Q: How does a nanobody grip a site where greasy helix side chains lie among charged ones, beside a strand whose backbone can take hydrogen bonds? The target is a DUF2249 domain-containing protein from Thermoprotei.

Target sequence: MTKYRLRVKSAKDLEDKLLVLRGGLKKDDRLEVILSNFYDLPKIPRILIKLGFSLIRAHELPNGDVVMEIVFRFPPRKV

Starting nanobody: QVQLVESGGGLVQAGDSLRLSCAASGLTFIDYVMGWFRQAPGREREFVASINSAGTPTYGTDSVKGRFAISRDNAKNTMYLQMNSLKPEDTAVYYCAAISNRRGVERDLYWGQGTQVTVSS

The two are predicted to dock like this:
């Protein structure tokens, strides 16, 4: 079950949103992310790993947006 | 129109305390996760803390945990950041941020204009 659906304009937008929301997530919570800036796609894996998420699947929509399903795997331990 | 207005910044000495406030309007406050970010000159904006509608805080780094305390007063539509034992490295513009926690709502971050905190040695 998807907890949040996020539309993001950039890799930085995704990072900021996940940082604010992450404290309310539990392990295995699922998020759907719609990225409208295809050129930021290569930056996404590093952000997800840093913040404790795994990418489950991704696909391109007809309008060029990229839909990603991510799962929160590794809650922060020291912060 | 959503508005976030920070206040409480200023010039202080190392070891001093400051309390920042973020007054929110144009939103249903209890539906939002609130947060603080900061940006020092020449650096990327960094996450400081967030607080959900139930009052549960999350802190960005160990260096702010234990010195900074985020809180919110839902009756006053206001979030606070209590900053104790301030250090010169805490010098930055501090920004209030808000994001909806409701299902089916567009998830965009709202930003304040920022308040300057300067800590001199």
């Amino acid at each position: 079950m998807t907890k949040y659906r996020l539309r993001v304009k950039s890799a930085k937008d995704l990072e900021d949103k996940l940082l604010v929301l992450r404290g309310g997530l539990k392990k295995d919570d699922r998020l759907e992310v719609i990225l409208s800036n295809f050129y930021d796609l290569p930056k996404i894996p590093r952000i997800l790993i840093k913040l404790g998420f795994s990418l489950i699947r991704a696909h391109e929509l007809p309008n060029g947006d990229v839909v990603m399903e991510i799962v929160f795997r590794f809650p922060p331990r020291k912060v | 129109q959503v508005q976030l207005v920070e206040s409480g910044g200023g010039l202080v000495q190392a070891g001093d305390s400051l309390r920042l406030s973020c007054a929110a309007s144009g939103l249903t406050f209890i539906d939002y996760v609130m947060g603080w970010f900061r940006q020092a000159p020449g650096r990327e904006r960094e996450f400081v803390a967030s607080i959900n509608s139930a009052g549960t805080p999350t802190y960005g780094t160990d260096s702010v945990k234990g010195r900074f305390a985020i809180s919110r007063d839902n009756a006053k539509n206001t979030m606070y950041l209590q900053m104790n034992s301030l250090k010169p490295e805490d010098t930055a513009v501090y920004y209030c941020a808000a994001i909806s926690n409701r299902r089916g709502v567009e998830r965009d971050l709202y930003w304040g204009q920022g308040t300057q905190v300067t800590v001199s040695s």

A: It has to cover nonpolar surface without stranding polar groups. Initially, binder Val33, Phe37, Phe47, Ile99 and Leu109 lie against the target helix, while CDR3 also reaches target Tyr4 and Leu6. Numbering is sequential along each chain, not an antibody scheme. All structures and outcomes here are computed, and none is confirmed by experiment.

Q: What does Leu109His in the binder's CDR3 do?

A: Predicted affinity falls sharply against the starting design, our incumbent. Leucine rests on target Asp16 and Lys17, but the mutant cannot be placed reliably, leaving the cause unclear.

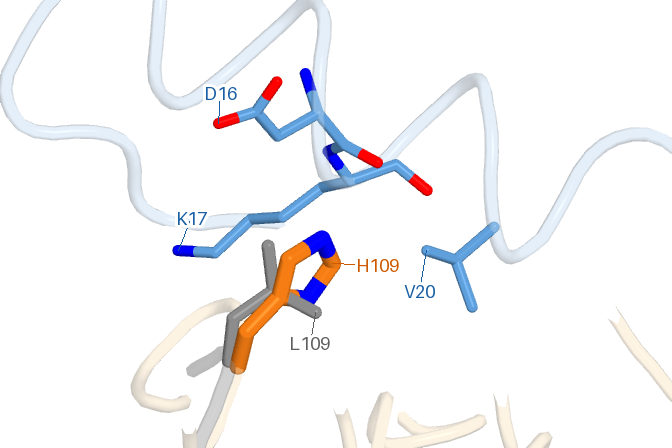
Leu109His overlaid on the incumbent's pose by target Asp16, Lys17 and Val20, with the old side chain gray, the new orange and target residues blue. The close-ups each come from a single predicted structure, whose polar contacts are dashed; a bond that most other predictions lack is treated as absent in the text.

Q: And Ser100Arg with Leu109Arg?

A: The pair is computed to be strongly unfavorable. Binder Ser100 only grazes target Leu21, and the mutant has no dependable pose. Added positive charge near target Lys17 may be responsible.

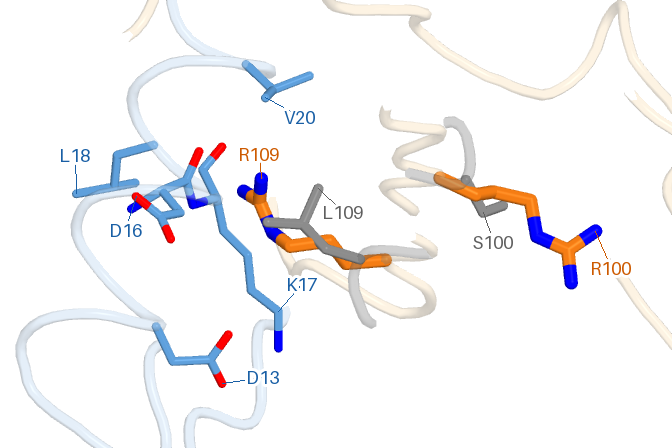
Ser100Arg and Leu109Arg overlaid on the incumbent's pose near target Asp16, Lys17 and Val20.

Q: What about Ser50Leu in CDR2?

A: The modelled interaction gets much weaker. Serine hydrogen-bonds to the backbone of target Val20, which a leucine side chain cannot do. Crowding is also plausible, though the mutant's placement is uncertain.

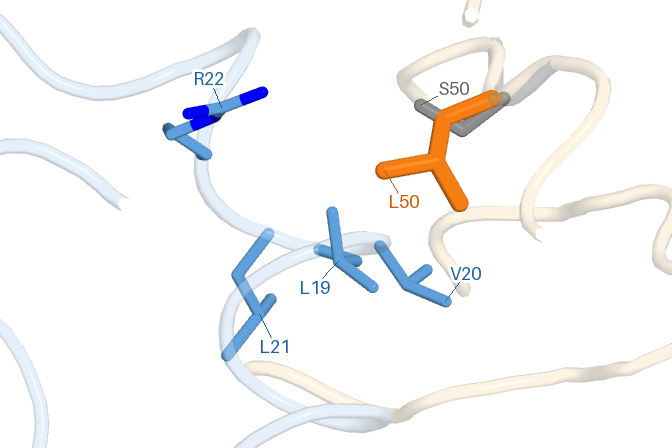
Ser50Leu overlaid on the incumbent's pose by target Leu19 and Val20.

Q: How does Leu109Asp fare?

A: Predicted affinity is about unchanged, so the incumbent stays. Aspartate forms a salt bridge with target Lys17 but sits near the like charge of target Asp13, and binder Asp108 loses its own bridge to that lysine. Gains and losses seem to cancel.

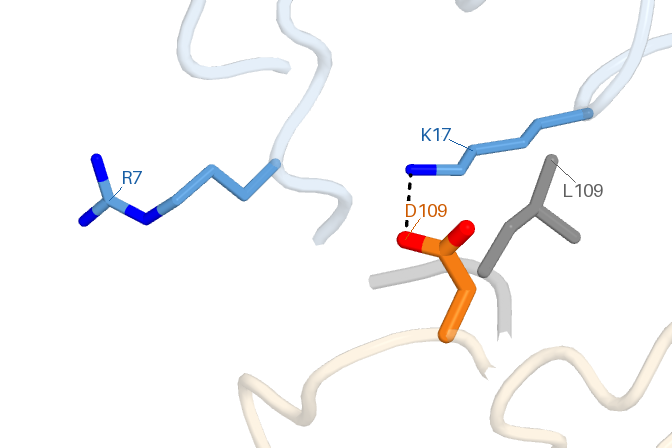
Leu109Asp in the mutant's pose, with target Arg7 and Lys17.

Q: What comes of Thr58Ile with Arg103Lys?

A: Predicted affinity rises greatly, making this the incumbent. In CDR2, position 58 trades target Gly23 for Arg22 and Pro76. In CDR3, where arginine has no stable partner, lysine lies along target Thr2, Lys3 and Tyr4, and binder Gly104 gains a backbone hydrogen bond with Lys3. Either substitution, or both, could supply the gain.

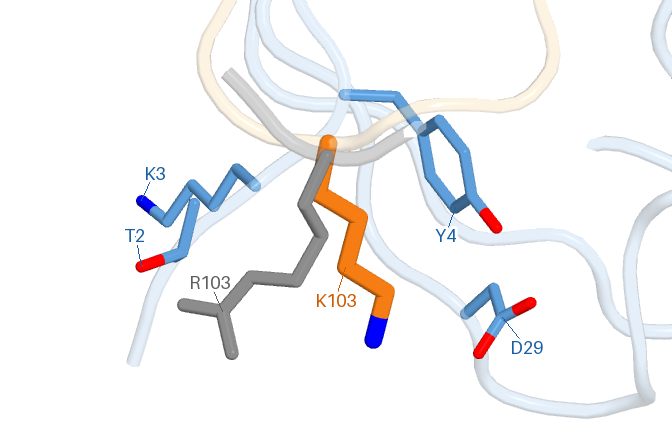
Arg103Lys in the mutant's pose, with target Thr2, Lys3, Tyr4 and Asp29.

Q: And Ile99Gly in CDR3?

A: It is predicted to destabilize the complex severely. Isoleucine covers target Lys17, Val20 and Leu21; glycine merely brushes Leu19 and Val20, and the pose changes. That suggests the loss of a hydrophobic anchor.

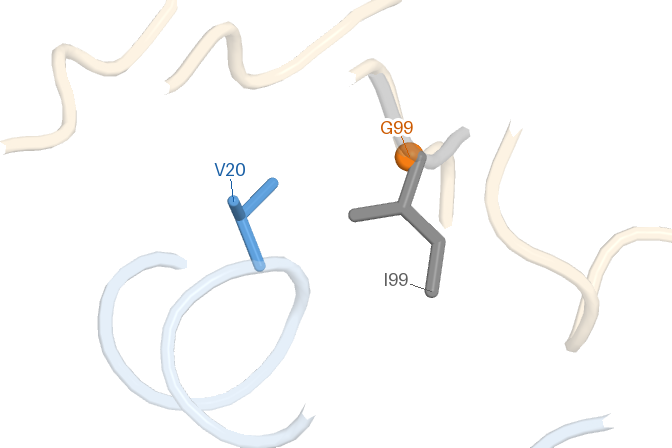
Ile99Gly in the mutant's pose, with target Val20.

Q: What does Ser100Asp do next door?

A: Predicted affinity increases, and the substitution is carried forward. Both residues only skim target Leu21, so contacts do not explain it. An acid may suit this lysine- and arginine-rich target at longer range.

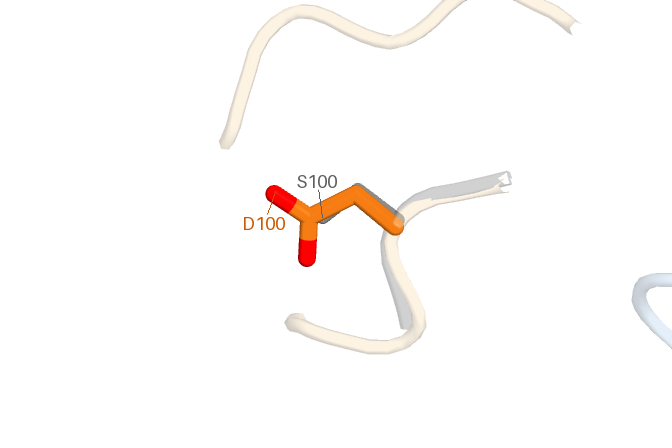
Ser100Asp, with no target residue close enough to draw.

Q: Suppose Ile58Thr and Lys103Arg restore the original residues?

A: The modelled interaction becomes far weaker. Position 58 leaves target Arg22 and Pro76 for Gly23. The incumbent's Lys103 touches target Thr2 and Tyr4 and now forms a salt bridge with Asp29; arginine instead meets Met1 and the Thr2 backbone. This supports the pair's value without separating its members.

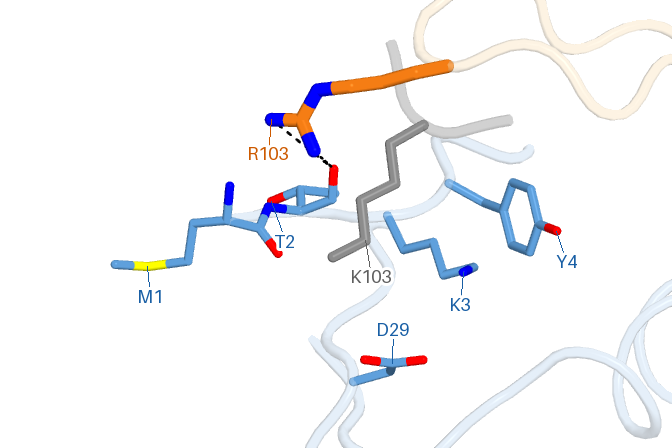
Lys103Arg with target Met1, Thr2, Tyr4 and Asp29.

Q: What about Val33Ser in CDR1 with Lys103Tyr?

A: Predicted affinity decreases steeply. Serine keeps target Val20 but loses Gly23, while tyrosine touches only target Lys3 and has no charge to offer Asp29. Both losses may contribute.

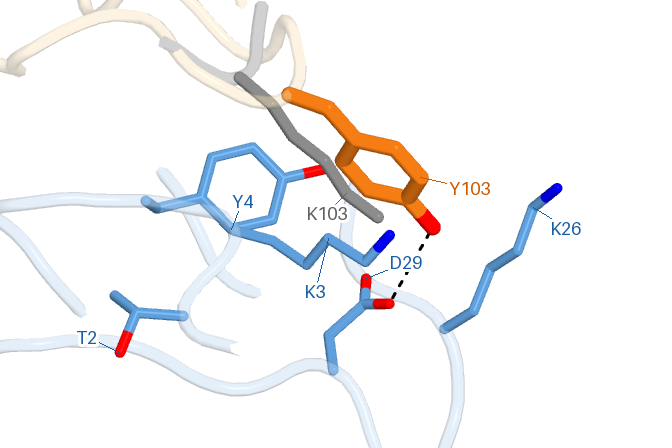
Lys103Tyr with target Lys3, Tyr4 and Asp29.

Q: And Arg102Ala with Lys103Arg?

A: This mutant is computed to be unfavorable. Binder Arg102 has only a glancing contact with target Tyr4, and neither new residue holds a steady one. Arginine at 103 again misses target Asp29, so positive charge alone seems insufficient.

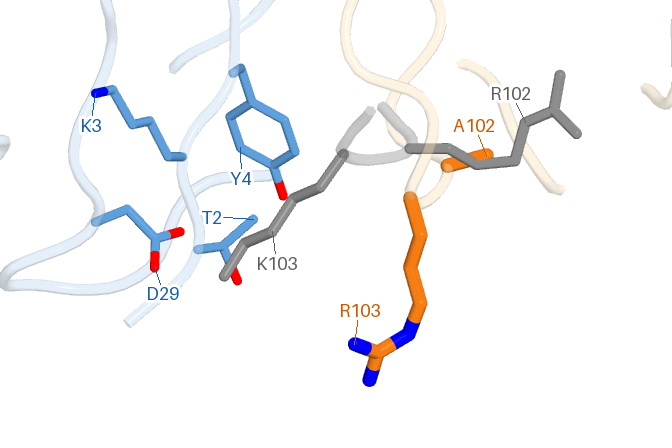
Arg102Ala and Lys103Arg with target Thr2, Tyr4 and Asp29.

Q: How do Ile99Asn and Leu109Ser fare together?

A: Predicted affinity falls a long way, and no trustworthy pose emerges. The original pair covers target Asp16, Lys17, Val20 and Leu21, and polar replacements probably match the nonpolar parts of that surface poorly.

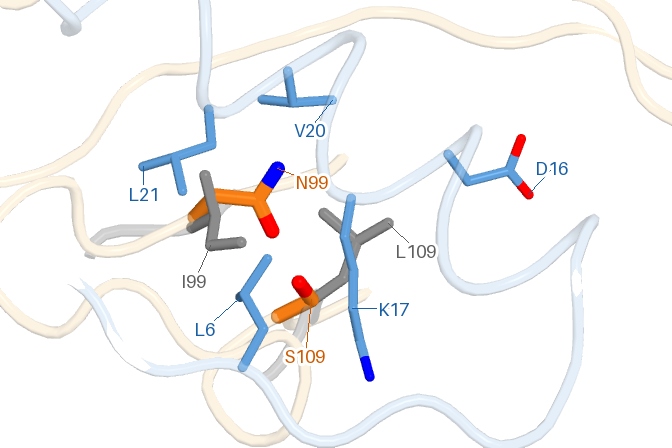
Ile99Asn and Leu109Ser overlaid on the incumbent's pose by target Asp16, Lys17, Val20 and Leu21.

Q: What of Ile58Thr with Arg107Gln?

A: The modelled interaction holds roughly steady, and the incumbent remains. Threonine keeps target Pro76 but loses Arg22. In CDR3, glutamine retains arginine's contacts with target Leu6 and the Arg5 backbone, adding Tyr4, Leu21 and a backbone-to-backbone bond with Arg5. Either Ile58 matters little or glutamine compensates.

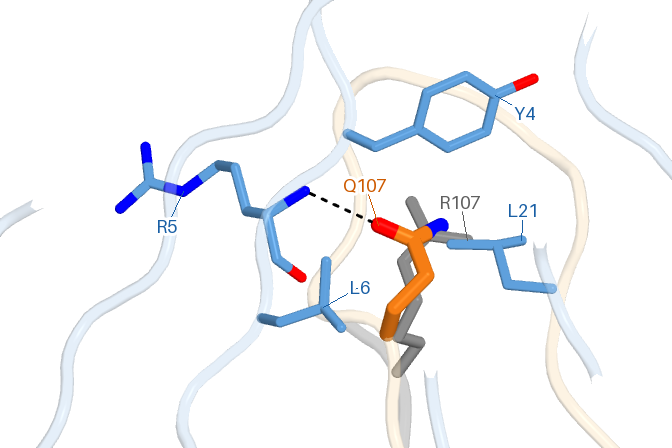
Arg107Gln with target Tyr4, Arg5, Leu6 and Leu21.

Q: And Ile99Leu with Leu109Phe?

A: They are predicted to destabilize the complex greatly. Position 99 loses target Lys17, position 109 loses target Asp16, and binder Asp108 no longer bridges to that lysine. Both replacements are hydrophobic, so shape apparently matters too.

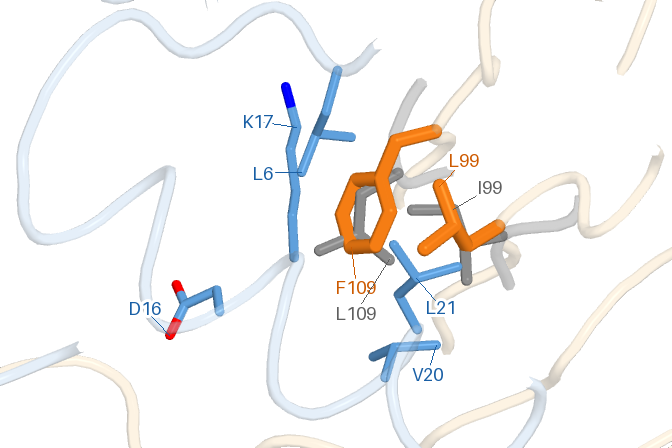
Ile99Leu and Leu109Phe with target Asp16, Lys17, Val20 and Leu21.

Q: What happens with Ser50Ala and Arg102Glu?

A: There is a large decrease in predicted affinity. Alanine settles against target Val20, which serine now only brushes, and glutamate finds no lasting partner. Binder Val33 and Asn52 lose target Gly23 while other contacts form, and neither substitution can be singled out.

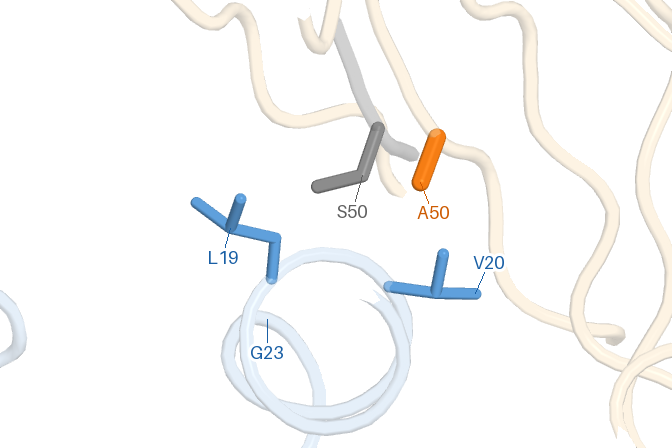
Ser50Ala with target Leu19, Val20 and Gly23.

Q: How about Asp31Asn with Arg107Asn?

A: The modelled interaction gets stronger, and this mutant becomes the incumbent. Position 31 in CDR1 has no steady contact either way. Binder Asn107 exchanges target Leu6 for Tyr4 and Arg5, keeps the hydrogen bond to the Arg5 backbone and adds a backbone-to-backbone one. Better strand pairing may outweigh the lost salt bridge from binder Asp108, though neither substitution appears alone.

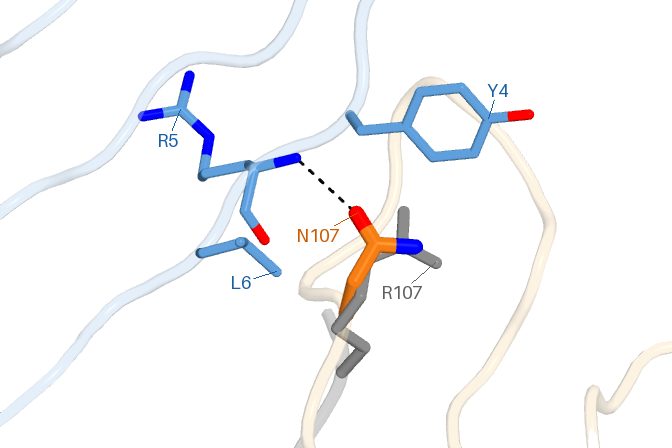
Arg107Asn with target Tyr4, Arg5 and Leu6.

Q: What do Asn52Tyr and Lys103Leu do?

A: Predicted affinity falls heavily. In CDR2, tyrosine moves a hydrogen bond from the backbone of target Gly23 to that of Leu21, and binder Asn101 loses target Gly24. Leucine keeps only target Lys3, giving up the Asp29 salt bridge. Either disruption could matter.

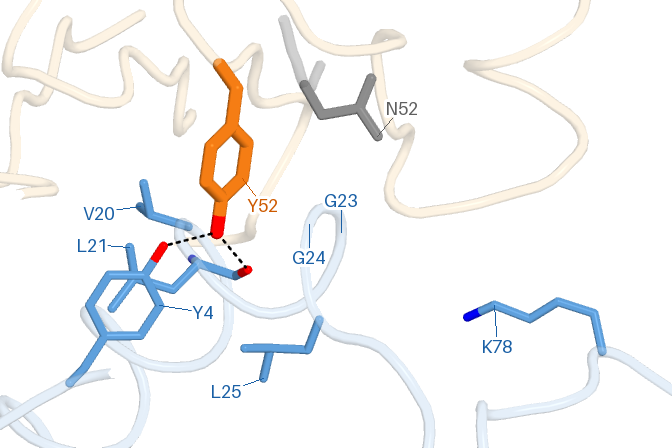
Asn52Tyr with target Leu21, Gly23 and Gly24.

Q: And Gly104Arg with Asn107Val?

A: The combination is computed to be unfavorable. Position 104 loses its backbone bond with target Lys3. Valine touches target Leu6 and still pairs backbones with Arg5, but its side chain cannot hydrogen-bond. The grip on the strand probably loosens.

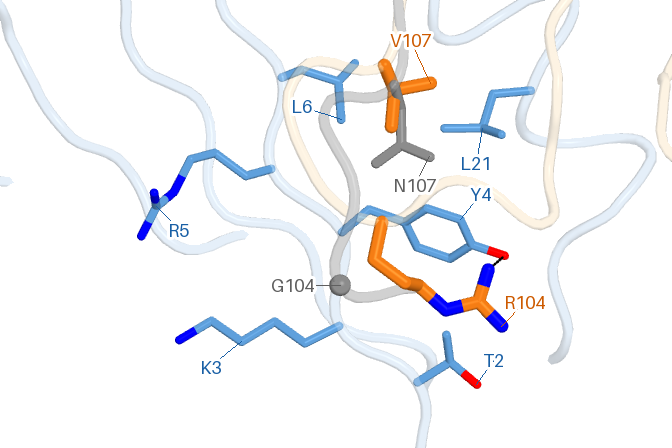
Gly104Arg and Asn107Val with target Lys3, Arg5 and Leu6.

Q: What about Ile99Phe with Val105Glu?

A: The modelled interaction gets much weaker, with no reliable placement. Binder Val105 hardly reaches target Arg5, whereas Ile99 fits against the helix. Phenylalanine may be too bulky there, though glutamate could share the blame.

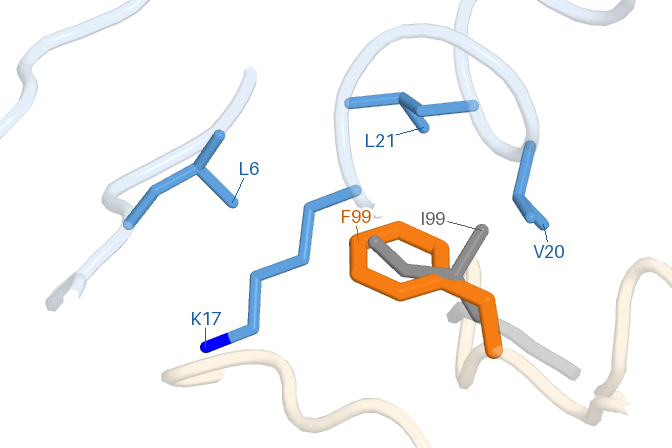
Ile99Phe with target Leu6, Lys17, Val20 and Leu21.

Q: Which design comes out best overall?

A: The one carrying Asp31Asn, Thr58Ile, Ser100Asp, Arg103Lys and Arg107Asn. Its predicted affinity is far above the starting design's, and its interface is modelled with confidence.

Its sequence: QVQLVESGGGLVQAGDSLRLSCAASGLTFINYVMGWFRQAPGREREFVASINSAGTPIYGTDSVKGRFAISRDNAKNTMYLQMNSLKPEDTAVYYCAAIDNRKGVENDLYWGQGTQVTVSS

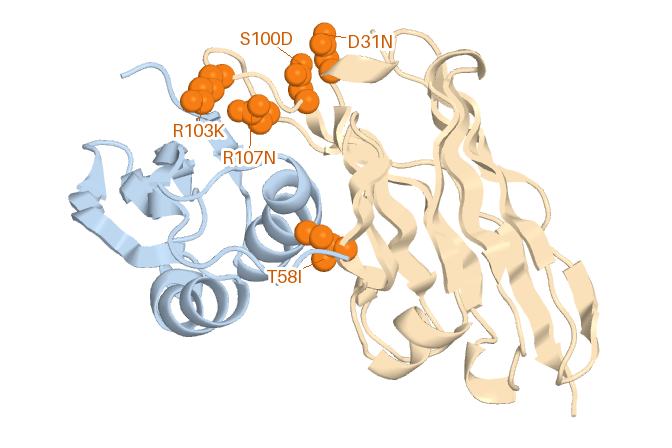
The whole final complex, with the target pale blue, the binder pale orange and side chains that differ from the start as orange spheres.

Q: So what does this target want from a binder?

A: On the target helix, the predictions favor well-fitted nonpolar cover from binder Ile99 and Leu109, supported by Val33, Phe37, Phe47 and Trp111. Aspartate is tolerated at 109 in the starting design, perhaps because it pairs with target Lys17.

Along the target strand, they favor a CDR3 that bonds to the backbone, with glycine at 104 and an amide at 107, plus lysine at 103 reaching target Asp29 and glutamate at 106 pairing with target Arg5 and Arg7. Aspartate is preferred to serine at binder position 100. In CDR2, the favored design has small, polar Ser50, Asn52 bonding to target Gly23, and Ile58 on target Pro76, though the case for isoleucine is less firm.

The predictions argue most directly against glycine at binder position 99, leucine at 50 and histidine at 109. Paired substitutions also suggest avoiding other shapes at 99, replacements for Lys103, and bulk at 52 or 104.